The binder covers a long helix of the target, where a stripe of leucine, valine and isoleucine runs between acidic and amide side chains. The site extends to a shorter helical stretch at one end and to a loop and strand at the other. The target is a DksA C4-type domain-containing protein from an unclassified member of the Halobacteriales, and the sequence used may be just one domain of it.

Target sequence: MADQTDTEEEQRTTEEEPEESTQEESLDEDIVVDIDSAADSETQLDQLQETVRNQNEEIDELQGLLMDLSTRVADDGGMGVCTDCHGAVVKTKGWFQPTTIECQRCGRVYHEY

The starting design is an 82-residue minibinder that meets this surface with two helices.

Starting sequence: GDGDDDDDDDDDEEIDIGIKKIFKQIMKQMKTTKALKKIASSNGNEFLLKIINKNYKKLQKLYPQLAKIYRRFKSKKMKKNN

This is the structural model for those sequences.
């Protein structure tokens, strides 16, 4: 129950999904789907395949950004989130092994010092 | 001296901004996937539809991960106020 009325009222706006409906349900503004409706069918298929491939690469980049965020949070002594299993990603210090940042549930190593 | 403390807030703000950017990008990609699915369905391209659906599934996985990171980030900030 914070009184964020003063400053963060707008920032804390429950960013879960509220803005999703205000962004229009039309799919043609922020969408980078470069399909030329005047082109012939073969060209449109090529454009579609290229766009899908580019999207896959962009999604992989987003996953990398989440991994980086988790690592930064853990490096600061906090607790990140594993992109594989949602387990806690923390800095772990061992006496027989180097210090790492790794998931405590599945063991994935995010960084090794 | 002086030079105590207020600098820590800049790092937290940068992380907050980065998280919000990633939320925005995830939402953009979800909208893009909807458009791609509509187009691929019109062409009857079932192979490409499978790939598009796989991409959407990846996005659906990323969103809760980011939300969880954000919640933990906010919780650490409050605990310190460190």
């Amino acid at each position: 129950m914070a009184d964020q009325t003063d400053t963060e009222e707008e920032q804390r706006t429950t960013e879960e999904e509220p803005e999703e409906s205000t962004q229009e349900e039309s799919l043609d503004e922020d969408i980078v789907v470069d399909i030329d409706s005047a082109a012939d069918s073969e060209t449109q298929l090529d454009q579609l395949q290229e766009t899908v491939r580019n999207q896959n690469e962009e999604i992989d980049e987003l996953q990398g950004l989440l991994m980086d965020l988790s690592t930064r949070v853990a490096d600061d002594g906090g607790m990140g989130v594993c992109t594989d299993c949602h387990g806690a990603v923390v800095k772990t210090k061992g006496w027989f092994q180097p210090t790492t940042i790794e998931c405590q549930r599945c063991g994935r190593v995010y960084h090794e010092y | 001296g002086d030079g105590d403390d207020d600098d820590d807030d800049d790092d937290d703000e940068e992380i907050d901004i980065g998280i919000k950017k990633i939320f925005k990008q995830i939402m953009k990609q979800m909208k893009t996937t909807k458009a791609l699915k509509k187009i691929a369905s019109s062409n009857g391209n079932e192979f490409l539809l499978k790939i598009i659906n796989k991409n959407y599934k990846k996005l659906q996985k990323l969103y809760p991960q980011l939300a969880k990171i954000y919640r933990r980030f906010k919780s650490k900030k409050m605990k310190k106020n460190n």

All structures and outcomes here are computed predictions, and none has been tested by experiment. Each variant is made from the best design so far, called the parent, and compared with it. Mutations are always in the binder, and target residues are marked as such.

Predicted binding by the I22S, M27S, N55L, Y63H variant trails that of the parent by a wide margin. The model cannot place it reliably, so only the old contacts offer clues. In the first helix, I22 rests against target L65. In the second, N55 hydrogen-bonds to target Q55. Serine offers less nonpolar surface and leucine cannot make that bond, so either change may matter. M27 and Y63 have no lasting contacts.

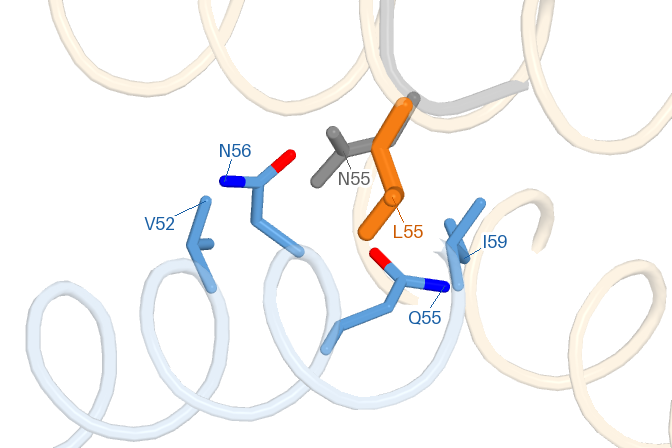
N55L, laid onto the parent's pose near target V52, Q55, N56 and I59, with the old side chain gray, the new one orange and target residues blue. The close-ups each come from a single predicted structure, whose polar contacts are dashed; the text follows the consensus of the predictions, so the two can differ.

By the model's reckoning, the D11K, T33S, R72L variant is a stronger binder than the parent. Late in the second helix, L72 keeps the arginine's contact with target M79 but gives up target V81 and a hydrogen bond to the target G80 backbone. S33 preserves the hydrogen bond to target Q55. Position 11 has no stable partner either way, though lysine may suit so acidic a target. No single mutation can take the credit, and all three are carried forward.

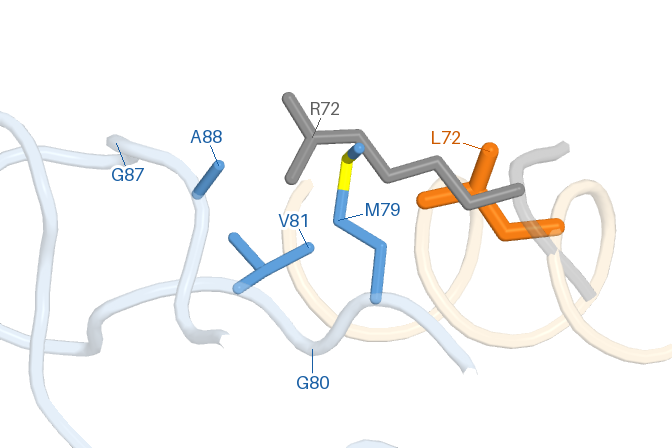
R72L beside target M79, G80 and V81.

Variant E13R, I22T, L36Y, Q65D, modelled against the target, shows a large loss in affinity and has no dependable pose. In the parent, I22 touches target L65 and L66, L36 nestles among target L48, T51 and V52, and Q65 hydrogen-bonds to the backbone of target C82 and T83. Tyrosine may crowd the first helix's contact, and aspartate is shorter than glutamine and lacks its donor group. E13 has no regular partner.

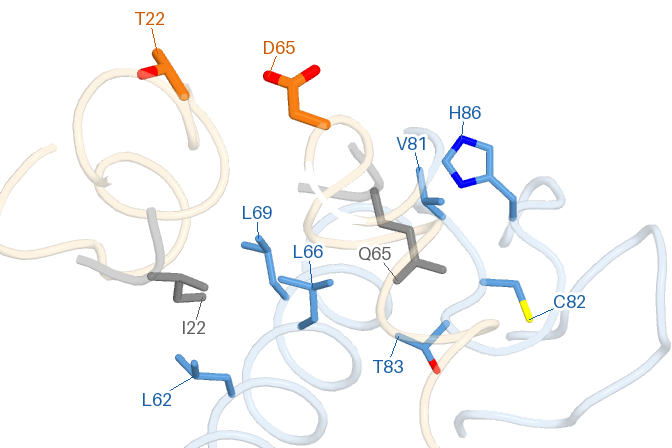
Q65D and I22T, laid onto the parent's pose near target L62, L66, L69, C82 and T83.

When you put L36Y, K38R and F73M into the binder, predicted affinity falls steeply, and the placement is again uncertain. Of the three original residues, only L36 holds a consistent contact with the target. That strengthens the suspicion that a ring fits poorly against target L48, T51 and V52, without proving it.

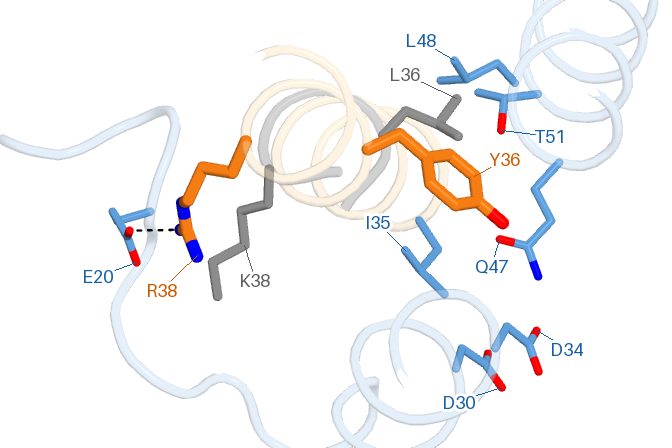
L36Y and K38R with target I35, Q47, L48 and T51.

Computed binding by the K11N, Q25E, Q29D, A35L variant falls far behind the parent's, with no trustworthy pose. Along the parent's first helix, Q25 lies against target L62 and Q29 makes a backbone hydrogen bond with target Q55, while K11 and A35 have no firm contacts. The new acids would face a stretch holding target E57, E58, D60 and E61, so repulsion is a plausible cause.

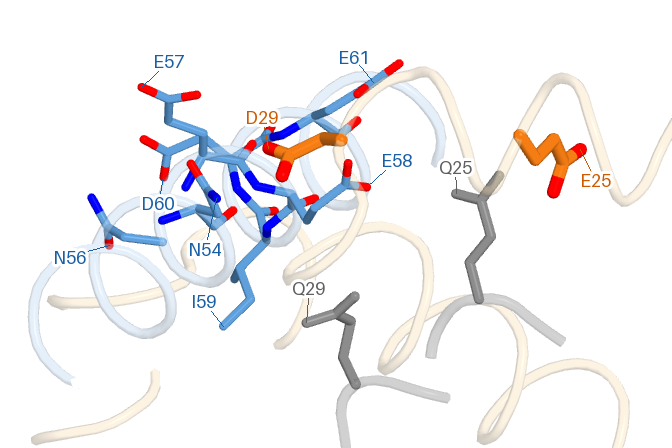
Q29D and Q25E, laid onto the parent's pose near target E57, E58, D60 and E61.

The model rates the L36W, N55Q, L62M variant a much weaker binder than the parent and finds no convincing placement for it. All three mutations alter contact residues. Tryptophan puts a still larger ring at position 36, glutamine lengthens the side chain that bonds to target Q55, and methionine replaces a leucine lying against target Q63 and L66. Each could upset a close fit.

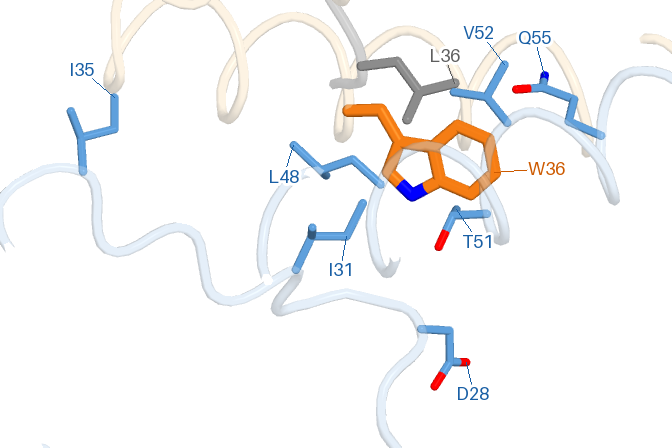
L36W among target L48, T51, V52 and Q55.

For variant K31R, S42K, K58R, I69L, the prediction is a gain in affinity. The old I69 touches target L69 and V81, whereas leucine also reaches target L66, S70, V73 and G80, apparently filling the corner between helix and strand better. R58 keeps its contact with target I59 and adds a salt bridge to target D60 and a hydrogen bond to target Q63. R31 gains a salt bridge with target E29, and K42 grazes target D36. Both fit and charge may contribute, and all four mutations pass into the new parent.

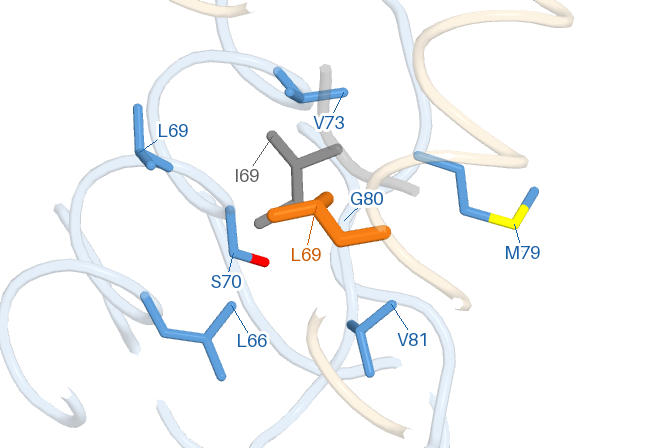
I69L among target L66, L69, S70, V73, G80 and V81.

With I22M, I52Y, R58N and L62K in the binder, expected affinity drops sharply and the pose moves. M22 spreads from target L65 and L69 onto target L62 and L66, and K62 adds a hydrogen bond to target Q63. However, Y52 loses the isoleucine's hold on target V52, and N58 loses the arginine's bonds to target D60 and Q63. These losses in the second helix seem to outweigh the additions.

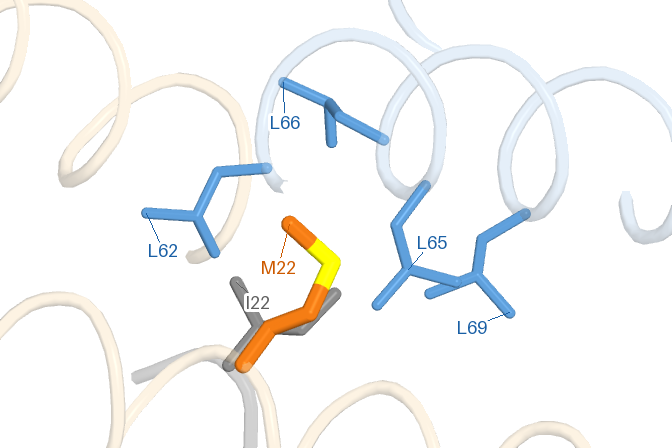
I22M against target L62, L65, L66 and L69.

Modelled binding by the D12E, I52M, L69K, F73Y variant trails the parent's, and the binder shifts on the target. K69 leaves most of the leucine's corner, keeping target V81 and turning to target H86. Y73 moves from target V73 to target M79 and V81. M52 still meets target V52, and E12 no longer sits close to the like charge of target D76. A charged residue in place of the well-packed leucine is a likely cost.

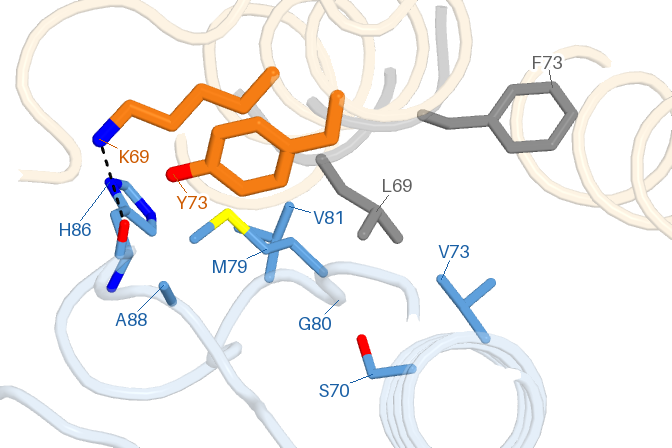
L69K and F73Y near target V73, M79, V81 and H86.

By the model's estimate, the Q25A, L48I, R58E, L69H variant is a weaker binder than the parent. H69 hydrogen-bonds to target S70 and the target V81 backbone, but loses target L66 and V73. E58 retains a bond to target Q63 while giving up target I59 and the salt bridge to target D60, whose charge it now shares. A25 only brushes target L62, and I48 adds target L45. The new polar bonds apparently fail to repay the lost packing and charge pairing.

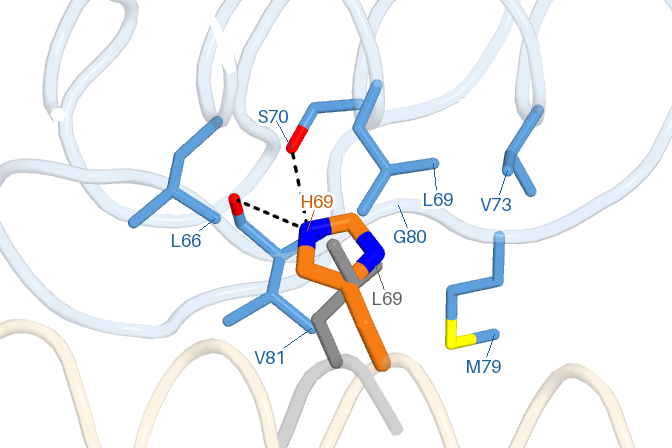
L69H among target L66, S70, V73 and V81.

Variant N55L, L69P, F73M, K76L comes out with a large predicted loss in affinity and a rearranged pose. L55 trades hydrogen bonds to target Q55 and N56 for contact with target L65 and L66. Positions 69, 73 and 76 leave the end of the long target helix and its loop, and merely skim the region of target Q44, L45 and L48. Proline lacks the backbone NH that a helix needs, so it may distort the binder's second helix.

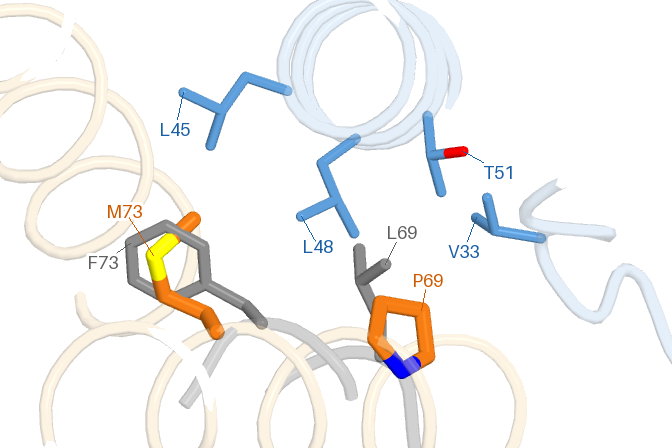
L69P and F73M, with the old binder laid onto the new pose, near target V33, L45, L48 and T51.

Put K20I, L36Y, N43K and Q65E into the binder, and computed affinity falls a long way, leaving no reliable pose. Tyrosine again replaces the leucine against target L48 and T51. In the parent, N43 hydrogen-bonds to target Q44 and Q65 to the target T83 backbone, while K20 has no settled partner. Glutamate matches glutamine in size but cannot donate a hydrogen bond, which may add to the trouble.

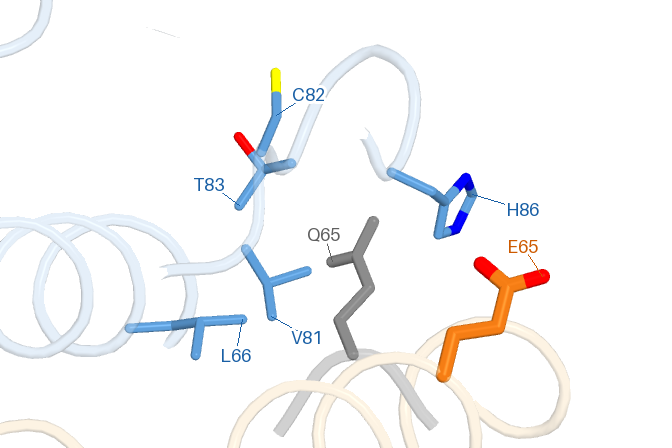
Q65E, laid onto the parent's pose near target V81, C82, T83 and H86.

Predicted binding by the G1N, Q25G, I39L variant resembles that of the parent. L39 keeps target I35, D36 and L48 and exchanges target Q44 for V32, so either branched side chain seems to serve. G25 has only a faint contact with target L62, suggesting that the glutamine's packing is dispensable here. Position 1 stays out of the interface. The parent is retained.

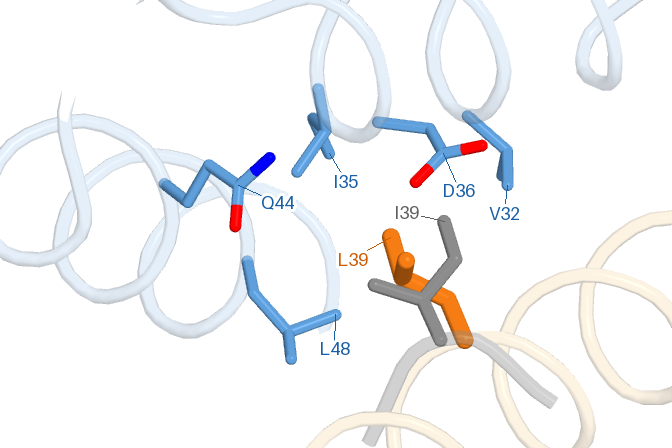
I39L among target V32, I35, D36, Q44 and L48.

As the model sees it, the I22T, T32K, N43L, K76L variant binds more strongly than the parent. K32 turns a glancing contact into a salt bridge with target E58. The other mutations give something up. L76 stays against target D76, G77 and G78 without the lysine's salt bridge and hydrogen bond, L43 loses the bond to target Q44, and T22 only lightly meets target L65 and L69. Elsewhere, I19 regains target L69. The new charge pair may help, but the contacts do not fully explain the gain. All four mutations are carried forward.

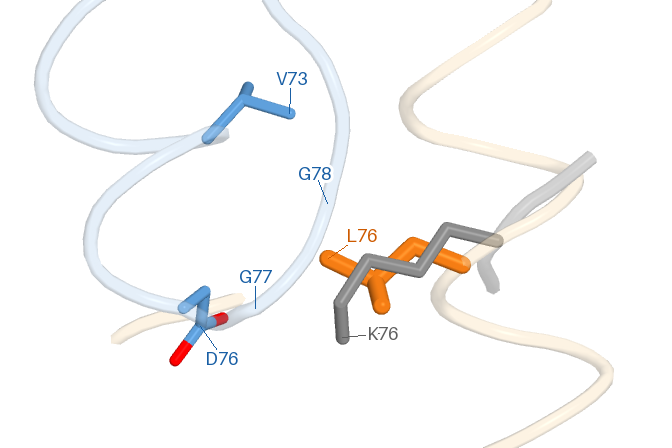
K76L beside target V73, D76, G77 and G78.

Variant K32S, A40L, L62W, modelled against the target, has a large loss in affinity and cannot be positioned with confidence. Serine cannot keep the salt bridge to target E58. The other mutations add bulk where A40 just reaches target L48 and where the binder's L62 lies against target L62 and Q63, so crowding is also possible.

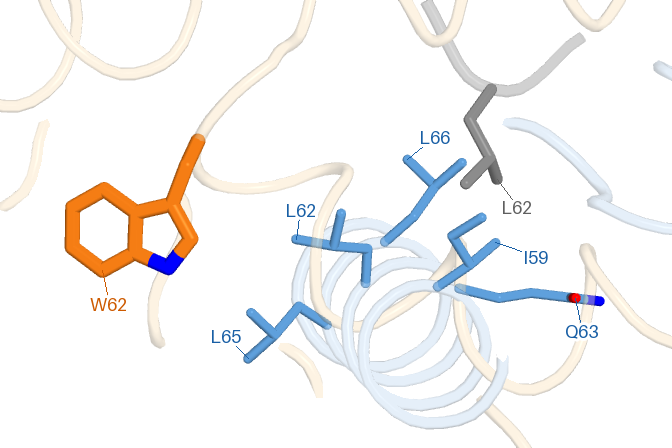
L62W, laid onto the parent's pose near target I59, L62, Q63 and L66.

When you put I19V, A35I, L59N and L62N into the binder, predicted affinity falls heavily and no clear pose emerges. The binder's L59 and L62 cover target I59, L62 and Q63, and asparagines would probably make poor partners for this largely nonpolar patch. The other mutations shrink the residue on target L69 and enlarge the one on target V32.

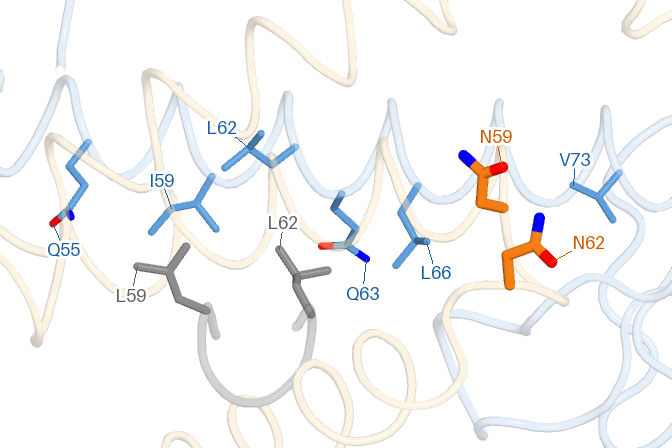
L62N and L59N, laid onto the parent's pose near target I59, L62, Q63 and L66.

Computed binding by the D12E, G18I, L69I, L76I variant trails the parent's by far. I69 keeps target L66, L69 and V81 but loses target S70, V73 and G80. I76 touches target V73 and G78, letting go of target D76 and G77. I18 gains a firmer contact with target L69, and E12 moves clear of target D76. The poorer reach of isoleucine agrees with the earlier gain that included I69L, though these modest changes hardly explain so large a drop.

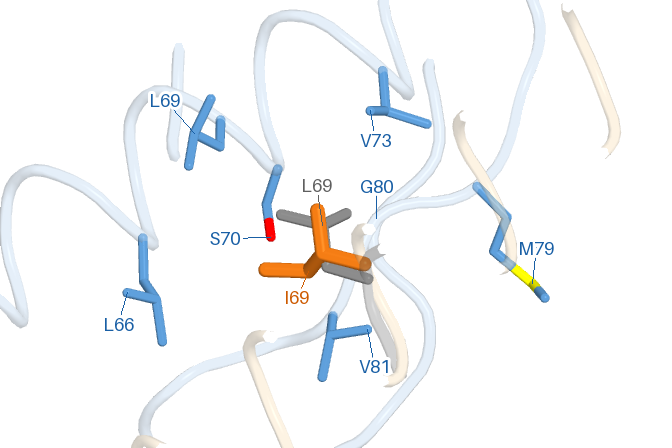
L69I among target L66, L69, S70, V73, G80 and V81.

The best design overall carries D11K, I22T, K31R, T32K, T33S, S42K, N43L, K58R, I69L, R72L and K76L. It is predicted to bind far better than the starting design, with a confidently modelled interface.

Final sequence: GDGDDDDDDDKDEEIDIGIKKTFKQIMKQMRKSKALKKIASKLGNEFLLKIINKNYKRLQKLYPQLAKLYRLFKSLKMKKNN

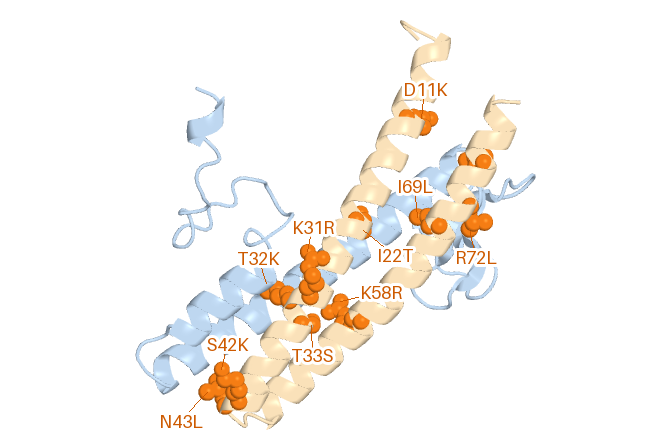
The whole final complex, with the target pale blue, the binder pale orange and side chains that differ from the start as orange spheres.

The predictions favor aliphatic side chains along the target's nonpolar stripe: binder L36 and isoleucine or leucine at 39 around target L48, I52 on target V52, and L59 and L62 over target I59 and L62. At binder position 69 they favor leucine, which spans target L66, V73 and V81, with L72 and L76 continuing onto the loop. Neutral polar residues suit binder positions 29, 33 and 55 around target Q55, and glutamine suits position 65 beside the strand. Basic residues pair with the flanking acids: binder K32 with target E58, K42 with target D36, R58 with target D60, and K11 and K80 with target D76.

The predictions disfavor aromatic rings at binder positions 36, 52 and 62, new acids at 25, 29, 58 and 65, and the loss of N55 or of the leucines at 59, 62 and 69. Every variant combines several mutations, so these preferences are inferences, best supported where a pattern recurs, as at positions 36 and 69.